The target is Toll-like receptor 4 from Mytilus.

Target sequence: MKGAYGYHRLETEDHYQFDAFVSYADSDRHFPKDEMVDYLEKQKNFRLCIHHRDFIAGFGIAENITNAIHNSRKVVCVLSEDFLKSEWCLYEFNITLIEKTVARQGQDMIIMLRLGRINMKNIPTEIMYILKEDTYIEYPENEEDRGIFWEDLAESLAS

Starting binder: KKEKLKELEKEEKQIEKRIGHVEKLLKVLQKEFRKTEEEKKSGKLSPEEAEEKKKDIRSLMKLFQKAREKLLEELAEVKKEIEELEQ

Predicted structure:
């Protein structure tokens, strides 16, 4: 089975500790810790790796990020203006790009969620490249549309 | 003015950290590129698989190099603004 870029490595077993590592800026922490946990872990039984809750004491931040990404089947990036200003979120994103390219043979493993409006003028180069390739899932302002959002996200995680 | 200078100095340090991170990850990609050549020689990868993987690694390296260049431009602009405020 070839990845998206047409090469094949030794197959690894599809056994990940987490279904998704969730990358988010601290100011947005209520979204993953409350809403994502409630819908994806408690209702849909997904296994999420959430910063601060699931990081291992005694390891450095960079090592925890690398381990979280490697041990997660997918990475969910909660894009916000604060995400784009966070050097650590951008570092996590770049490590995710390396994992996708080197270890996952280019397979889609990145899910982009847009939380609020984003100033397109300030988007880093590497994120702009992914936004051109992939669609993102927008967290709707209208509460009535949020049910559809959660089902779409759950389908993306299961695929 | 003094508050602006503190904001610029904070921005300067953030940009420097991002540049350092990108440079570290470029070295990781260089290592992965060499590892791919070794896997070709050992037979773990066919020549075709190795060339496709190297192409993908090279493309990501170009992306990170472009990101680094933009950060260096931003850093130069911030340093110039700091110099102007200090004079």
């Amino acid at each position: 089975m070839k990845g998206a870029y047409g090469y094949h490595r030794l197959e690894t077993e599809d056994h990940y500790q987490f279904d998704a590592f969730v990358s988010y800026a601290d100011s947005d922490r209520h979204f993953p810790k409350d809403e994502m946990v409630d819908y994806l872990e408690k209702q849909k039984n997904f296994r999420l790796c959430i910063h601060h809750r699931d990081f291992i004491a005694g390891f450095g931040i960079a090592e925890n990020i690398t381990n979280a990404i490697h041990n997660s089947r997918k990475v969910v990036c909660v894009l916000s203006e604060d995400f784009l200003k966070s050097e650590w979120c951008l570092y996590e994103f770049n490590i995710t790009l390396i994992e996708k390219t080197v270890a996952r043979q280019g397979q889609d493993m990145i899910i982009m969620l847009r939380l609020g409006r984003i100033n397109m003028k300030n988007i880093p180069t590497e994120i702009m490249y992914i936004l051109k390739e992939d669609t993102y899932i927008e967290y709707p302002e209208n509460e009535e549309d949020r049910g559809i959002f959660w089902e779409d996200l759950a389908e993306s995680l299961a695929s | 003015k003094k508050e602006k200078l503190k904001e610029l100095e904070k921005e300067e340090k953030q940009i420097e950290k991002r540049i350092g991170h990108v440079e570290k990850l470029l070295k990781v990609l260089q290592k992965e590129f060499r590892k791919t050549e070794e896997e070709k020689k050992s037979g773990k990868l066919s020549p075709e698989e190795a060339e496709e993987k190297k192409k993908d690694i090279r493309s990501l390296m170009k992306l990170f190099q472009k990101a680094r260049e933009k950060l260096l431009e931003e850093l130069a602009e911030v340093k110039k603004e700091i110099e102007e405020l200090e004079q």

All structures and binding changes here are computational predictions, not experimental observations.

## E32->L and E49->K

Is there any benefit from the binder mutations E32->L and E49->K? None: they are a large predicted liability. Binder E32 rests against target V102, while E49 has no steady contact. Leucine looks a natural partner for valine, yet the variant has no reliable placement, and the contacts don't explain why.

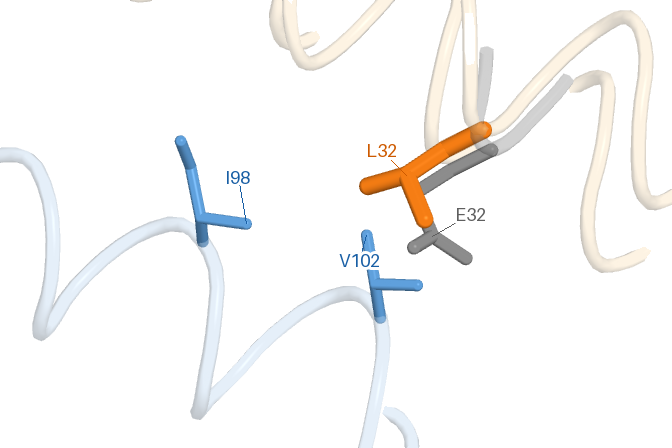
E32->L near target I98 and V102, with the old side chain gray, the new one orange and target residues blue. These views use one predicted model apiece and draw its polar contacts as dashes; some don't hold up in repeat predictions, and the text doesn't count them.

## E52->K and D56->K

Do E52->K and D56->K favour or disfavour binding? They strongly disfavour predicted binding. Binder D56 only grazes target T101, and E52 has no lasting partner. Reversing two nearby charges may upset the local electrostatics enough to leave the binding position uncertain.

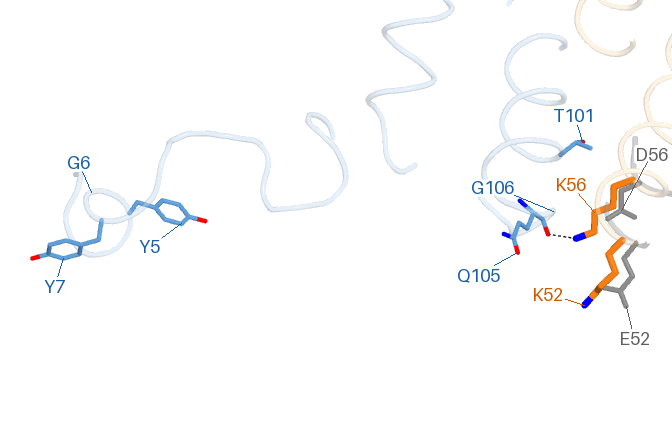
D56->K and E52->K near target Y5, Y7 and T101.

## R18->E and E49->Y

Would R18->E and E49->Y leave binding unaffected? No, it is predicted to drop sharply, with no convincing complex. Binder R18 lies against target E87 and L90, so glutamate could bring like charges together. E49 makes no steady contact, but its mutation may also matter.

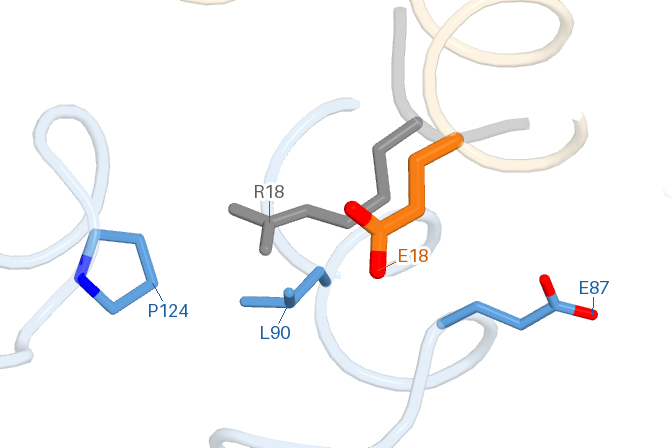
R18->E beside target E87, L90 and P124.

## K24->R and L63->F

Is anything gained from K24->R and L63->F? No, modelled binding is far worse, and the fit becomes uncertain. Binder K24 brushes target Y91, while binder L63 nestles against target T125, E126 and Y129. A rigid ring may fit there less well than leucine.

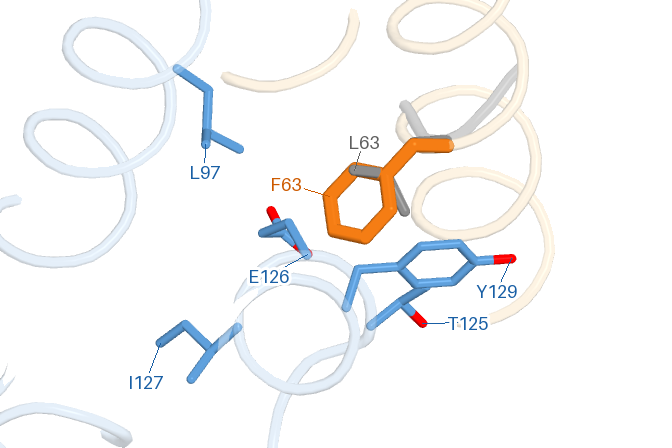
L63->F, overlaid on the earlier pose, near target T125, E126 and Y129.

## H21->Y and F64->Q

Do H21->Y and F64->Q help or hinder? They greatly hinder predicted binding, leaving no dependable arrangement. Binder H21 meets target E87, W88 and Y91, and binder F64 covers target N94, L97 and I98. Tyrosine may crowd the first site, or polar glutamine may cover the second poorly.

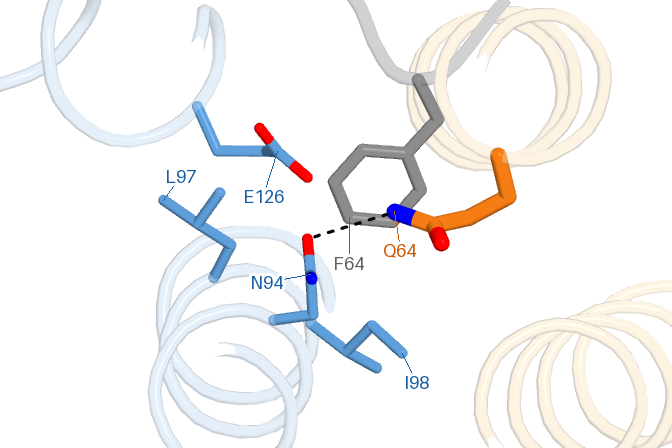
F64->Q beside target N94, L97 and I98.

## K35->E and D56->F

Is binding indifferent to K35->E and D56->F? No, it is expected to fall steeply. Binder K35 has no regular partner and D56 only skims target T101, so the contacts say little about why this variant fails to settle.

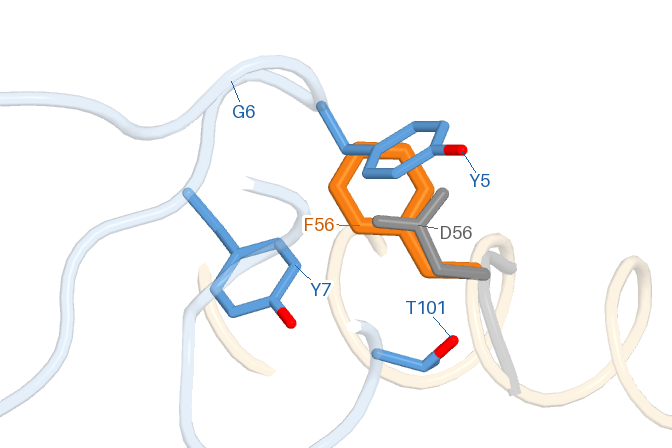
D56->F, overlaid on the earlier pose, near target Y5, Y7 and T101.

## E52->L and A67->H

Any advantage in E52->L and A67->H? None: the prediction is far worse, with no clear placement. Binder E52 has no steady contact, but little A67 sits against target E126, where histidine may be too bulky.

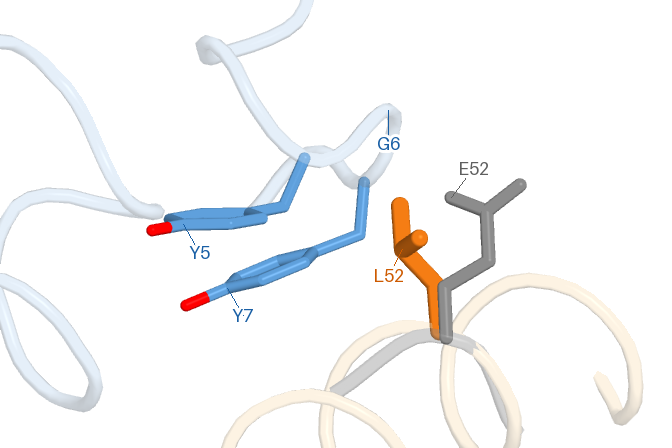
E52->L, overlaid on the earlier pose, near target Y5, G6 and Y7.

## L29->F and K35->L

Which way do L29->F and K35->L push binding? Far downward, in the prediction. Binder L29 makes a hydrophobic contact with target I98, while K35 has no lasting partner. The variant's position is unresolved, perhaps because phenylalanine is suitably greasy but too broad.

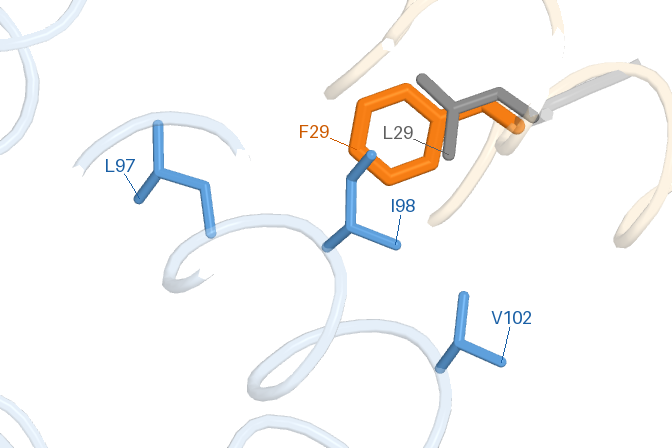
L29->F, overlaid on the earlier pose, near target L97, I98 and V102.

## E32->D and L60->F

Does binding hold steady under E32->D and L60->F? No, computed binding drops heavily, and no trustworthy fit emerges. Binder E32 touches target V102, and binder L60 tucks against target L97, I98 and T101. Both mutations preserve chemical character, so length or shape may be the problem.

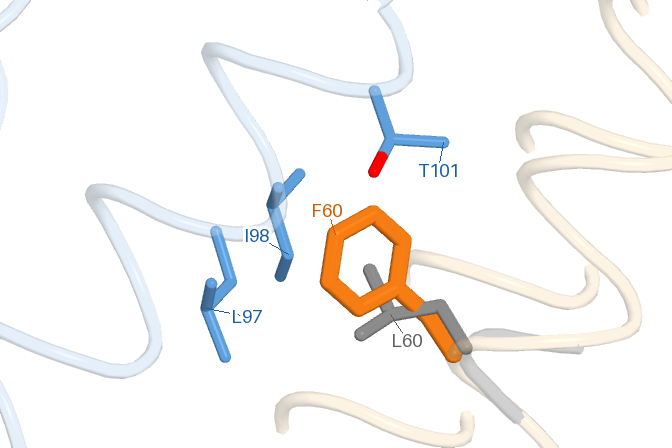
L60->F, overlaid on the earlier pose, near target L97, I98 and T101.

## K17->N and L60->E

Does the binder profit from K17->N and L60->E? No, they carry a large predicted cost and leave its placement doubtful. Losing binder K17 removes a positive charge beside target E87, while binder E60 would press a charge against hydrophobic target L97 and I98. Either could hurt.

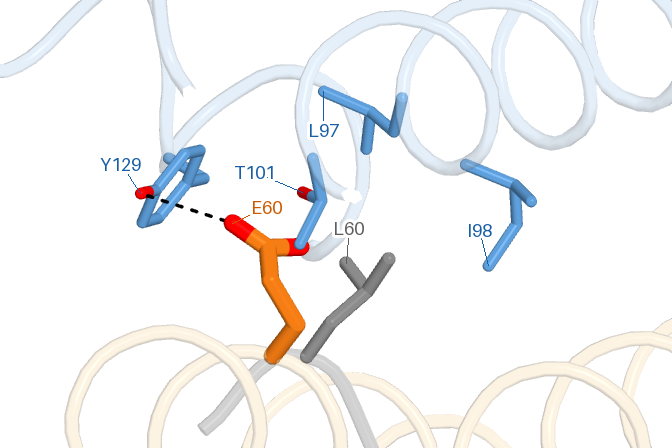
L60->E beside target L97, I98 and T101.

## K24->R and A67->S

Do K24->R and A67->S favour or disfavour binding? They strongly favour predicted binding, and this variant replaces the starting design as the running best.

Where binder K24 merely brushes target Y91, R24 forms a hydrogen bond to it. Where binder A67 simply rests on target E126, S67 hydrogen-bonds to it, serine adding a hydroxyl with little extra bulk. Both bonds plausibly help, though their contributions can't be separated.

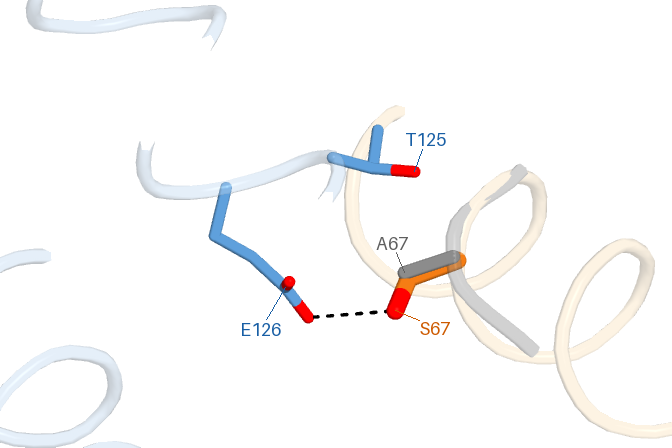
A67->S beside target T125 and E126.

## V22->A and L25->F

Would adding V22->A and L25->F leave binding unchanged? No, it is predicted to fall below the running best. Shrinking binder V22 loses light contacts with target N94 and E126. Binder F25 keeps leucine's target partners, Y91, N94, I95 and I98, without adding any. Elsewhere, binder L63 gains contact with target T125 and binder R18 loses target E87, suggesting a shifted fit.

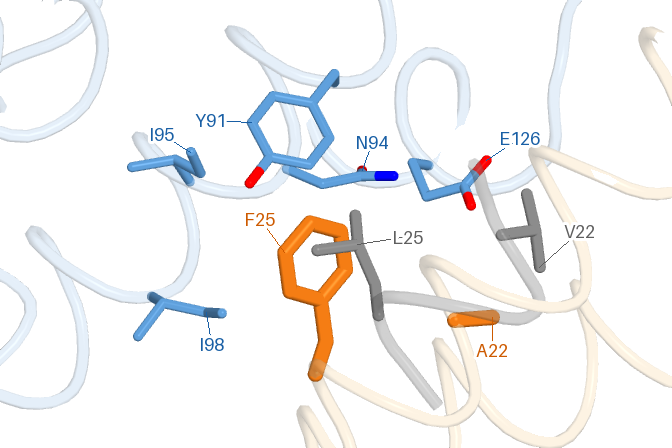
L25->F and V22->A near target Y91, N94, I95, I98 and E126.

## R18->E and E32->D

Any benefit from R18->E and E32->D? None: they are a major predicted liability, with no reliable complex. Binder position 18 again turns negative near target E87, and binder position 32 shortens beside target V102. Repulsion and lost reach are both plausible, but neither mutation is tested alone.

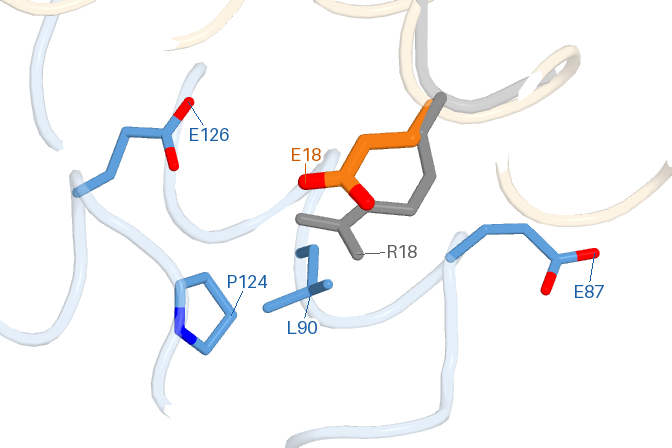
R18->E, overlaid on the earlier pose, near target E87, L90 and P124.

## S67->K and K70->H

Do S67->K and K70->H work for or against binding? Heavily against it, in the prediction. Binder S67 hydrogen-bonds to target E126, and binder K70 grazes target T125. Lysine might seem a good match for glutamate, yet the variant finds no clear seat, perhaps because position 67 has little room.

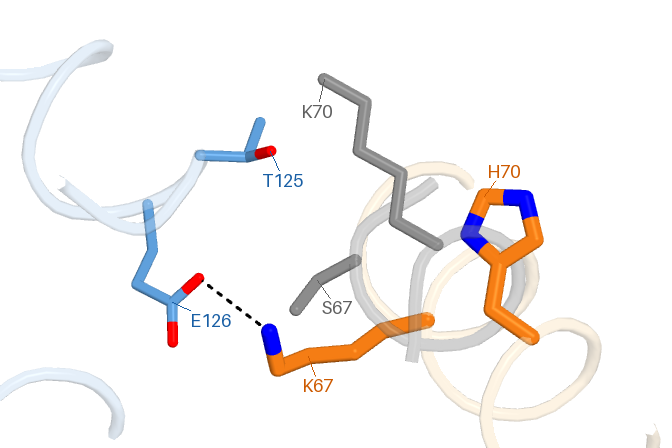
S67->K and K70->H beside target T125 and E126.

## Q14->F and R24->I

Is it true that Q14->F and R24->I leave binding unaffected? No, predicted binding rises. This variant becomes the running best, carrying F14, I24 and S67 forward.

Binder Q14 has no steady contact, whereas F14 lays its ring against target K85, S86 and E87. Even charged residues offer carbon-rich stretches for packing. Binder I24 gives up arginine's hydrogen bond and only skims target Y91. Meanwhile, binder R18 trades target E87 for P124, and binder L63 gains contact with target T125. The new packing may outweigh the lost bond, though neither mutation is isolated.

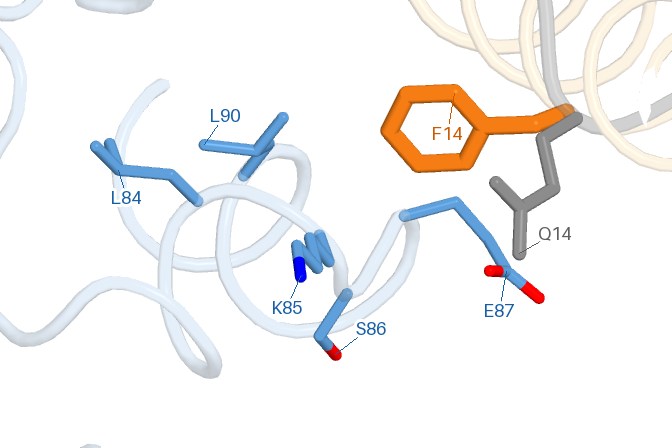
Q14->F beside target K85, S86 and E87.

## L29->Y and K66->A

Is anything gained from L29->Y and K66->A? No, modelled binding is much worse and the arrangement uncertain. Tyrosine, like phenylalanine, may be too large to replace binder L29 against target I98. Trimming binder K66 also removes the side chain that leans on target T125.

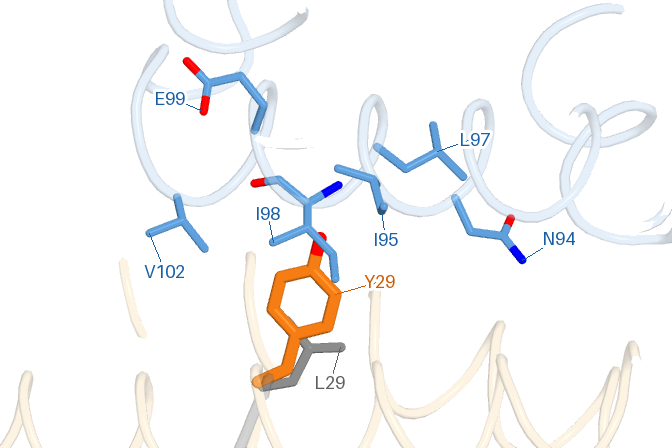
L29->Y, overlaid on the earlier pose, near target I95, I98 and V102.

## F14->V and S67->Y

Do F14->V and S67->Y help or hinder? They severely hinder predicted binding, leaving no convincing placement. Valine probably cannot span target K85, S86 and E87 as binder F14 does, and tyrosine may overfill the spot where binder S67 bonds to target E126.

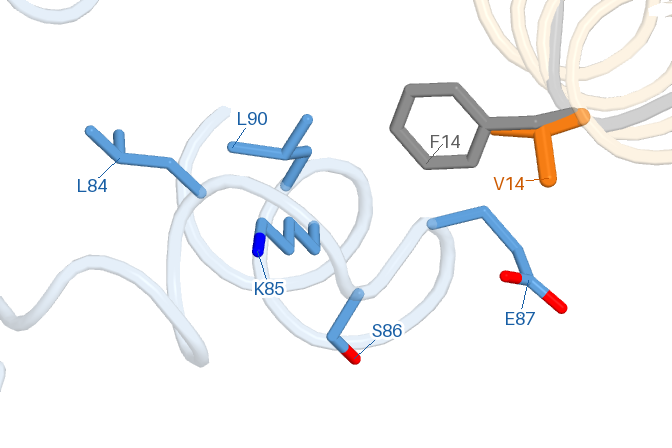
F14->V, overlaid on the earlier pose, near target K85, S86 and E87.

## What this target wants

The best design overall carries Q14->F, K24->I and A67->S, and is predicted to bind far better than the start.

Final binder: KKEKLKELEKEEKFIEKRIGHVEILLKVLQKEFRKTEEEKKSGKLSPEEAEEKKKDIRSLMKLFQKSREKLLEELAEVKKEIEELEQ

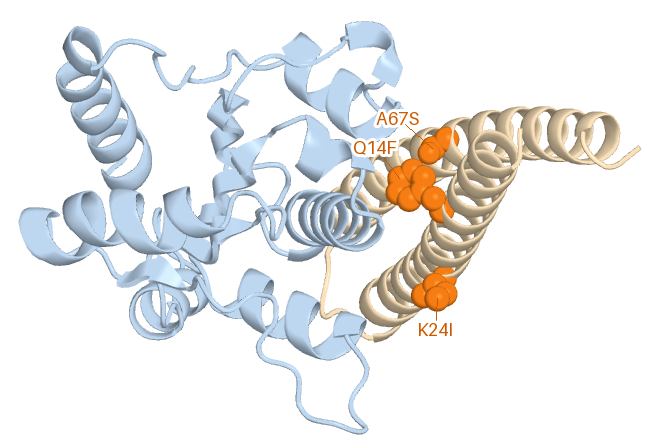
The final complex, with the target pale blue, the binder pale orange and side chains that differ from the start as orange spheres.

The predictions favour a hydrophobic centre spread over two binder helices, with L25, L29, L60 and F64 gathered around target I98. At one end, they favour a broad ring at binder position 14, with binder K17 forming a salt bridge to target E87. Nearby, binder R18 meets target L90 and P124, and binder H21 meets target E87, W88 and Y91. Beside target E126, they favour a small hydrogen-bond donor at binder position 67, supported by binder L63. Binder position 24 is more permissive, as arginine and isoleucine each appear in an improved variant.

They argue against aromatic replacements for the binder's interface leucines, bulk at 67, acids at 18 or 60, and glutamine at 64. Changes to peripheral binder E32 and D56 also fare poorly, for less obvious reasons. Every variant pairs two mutations, so each of these preferences remains an inference.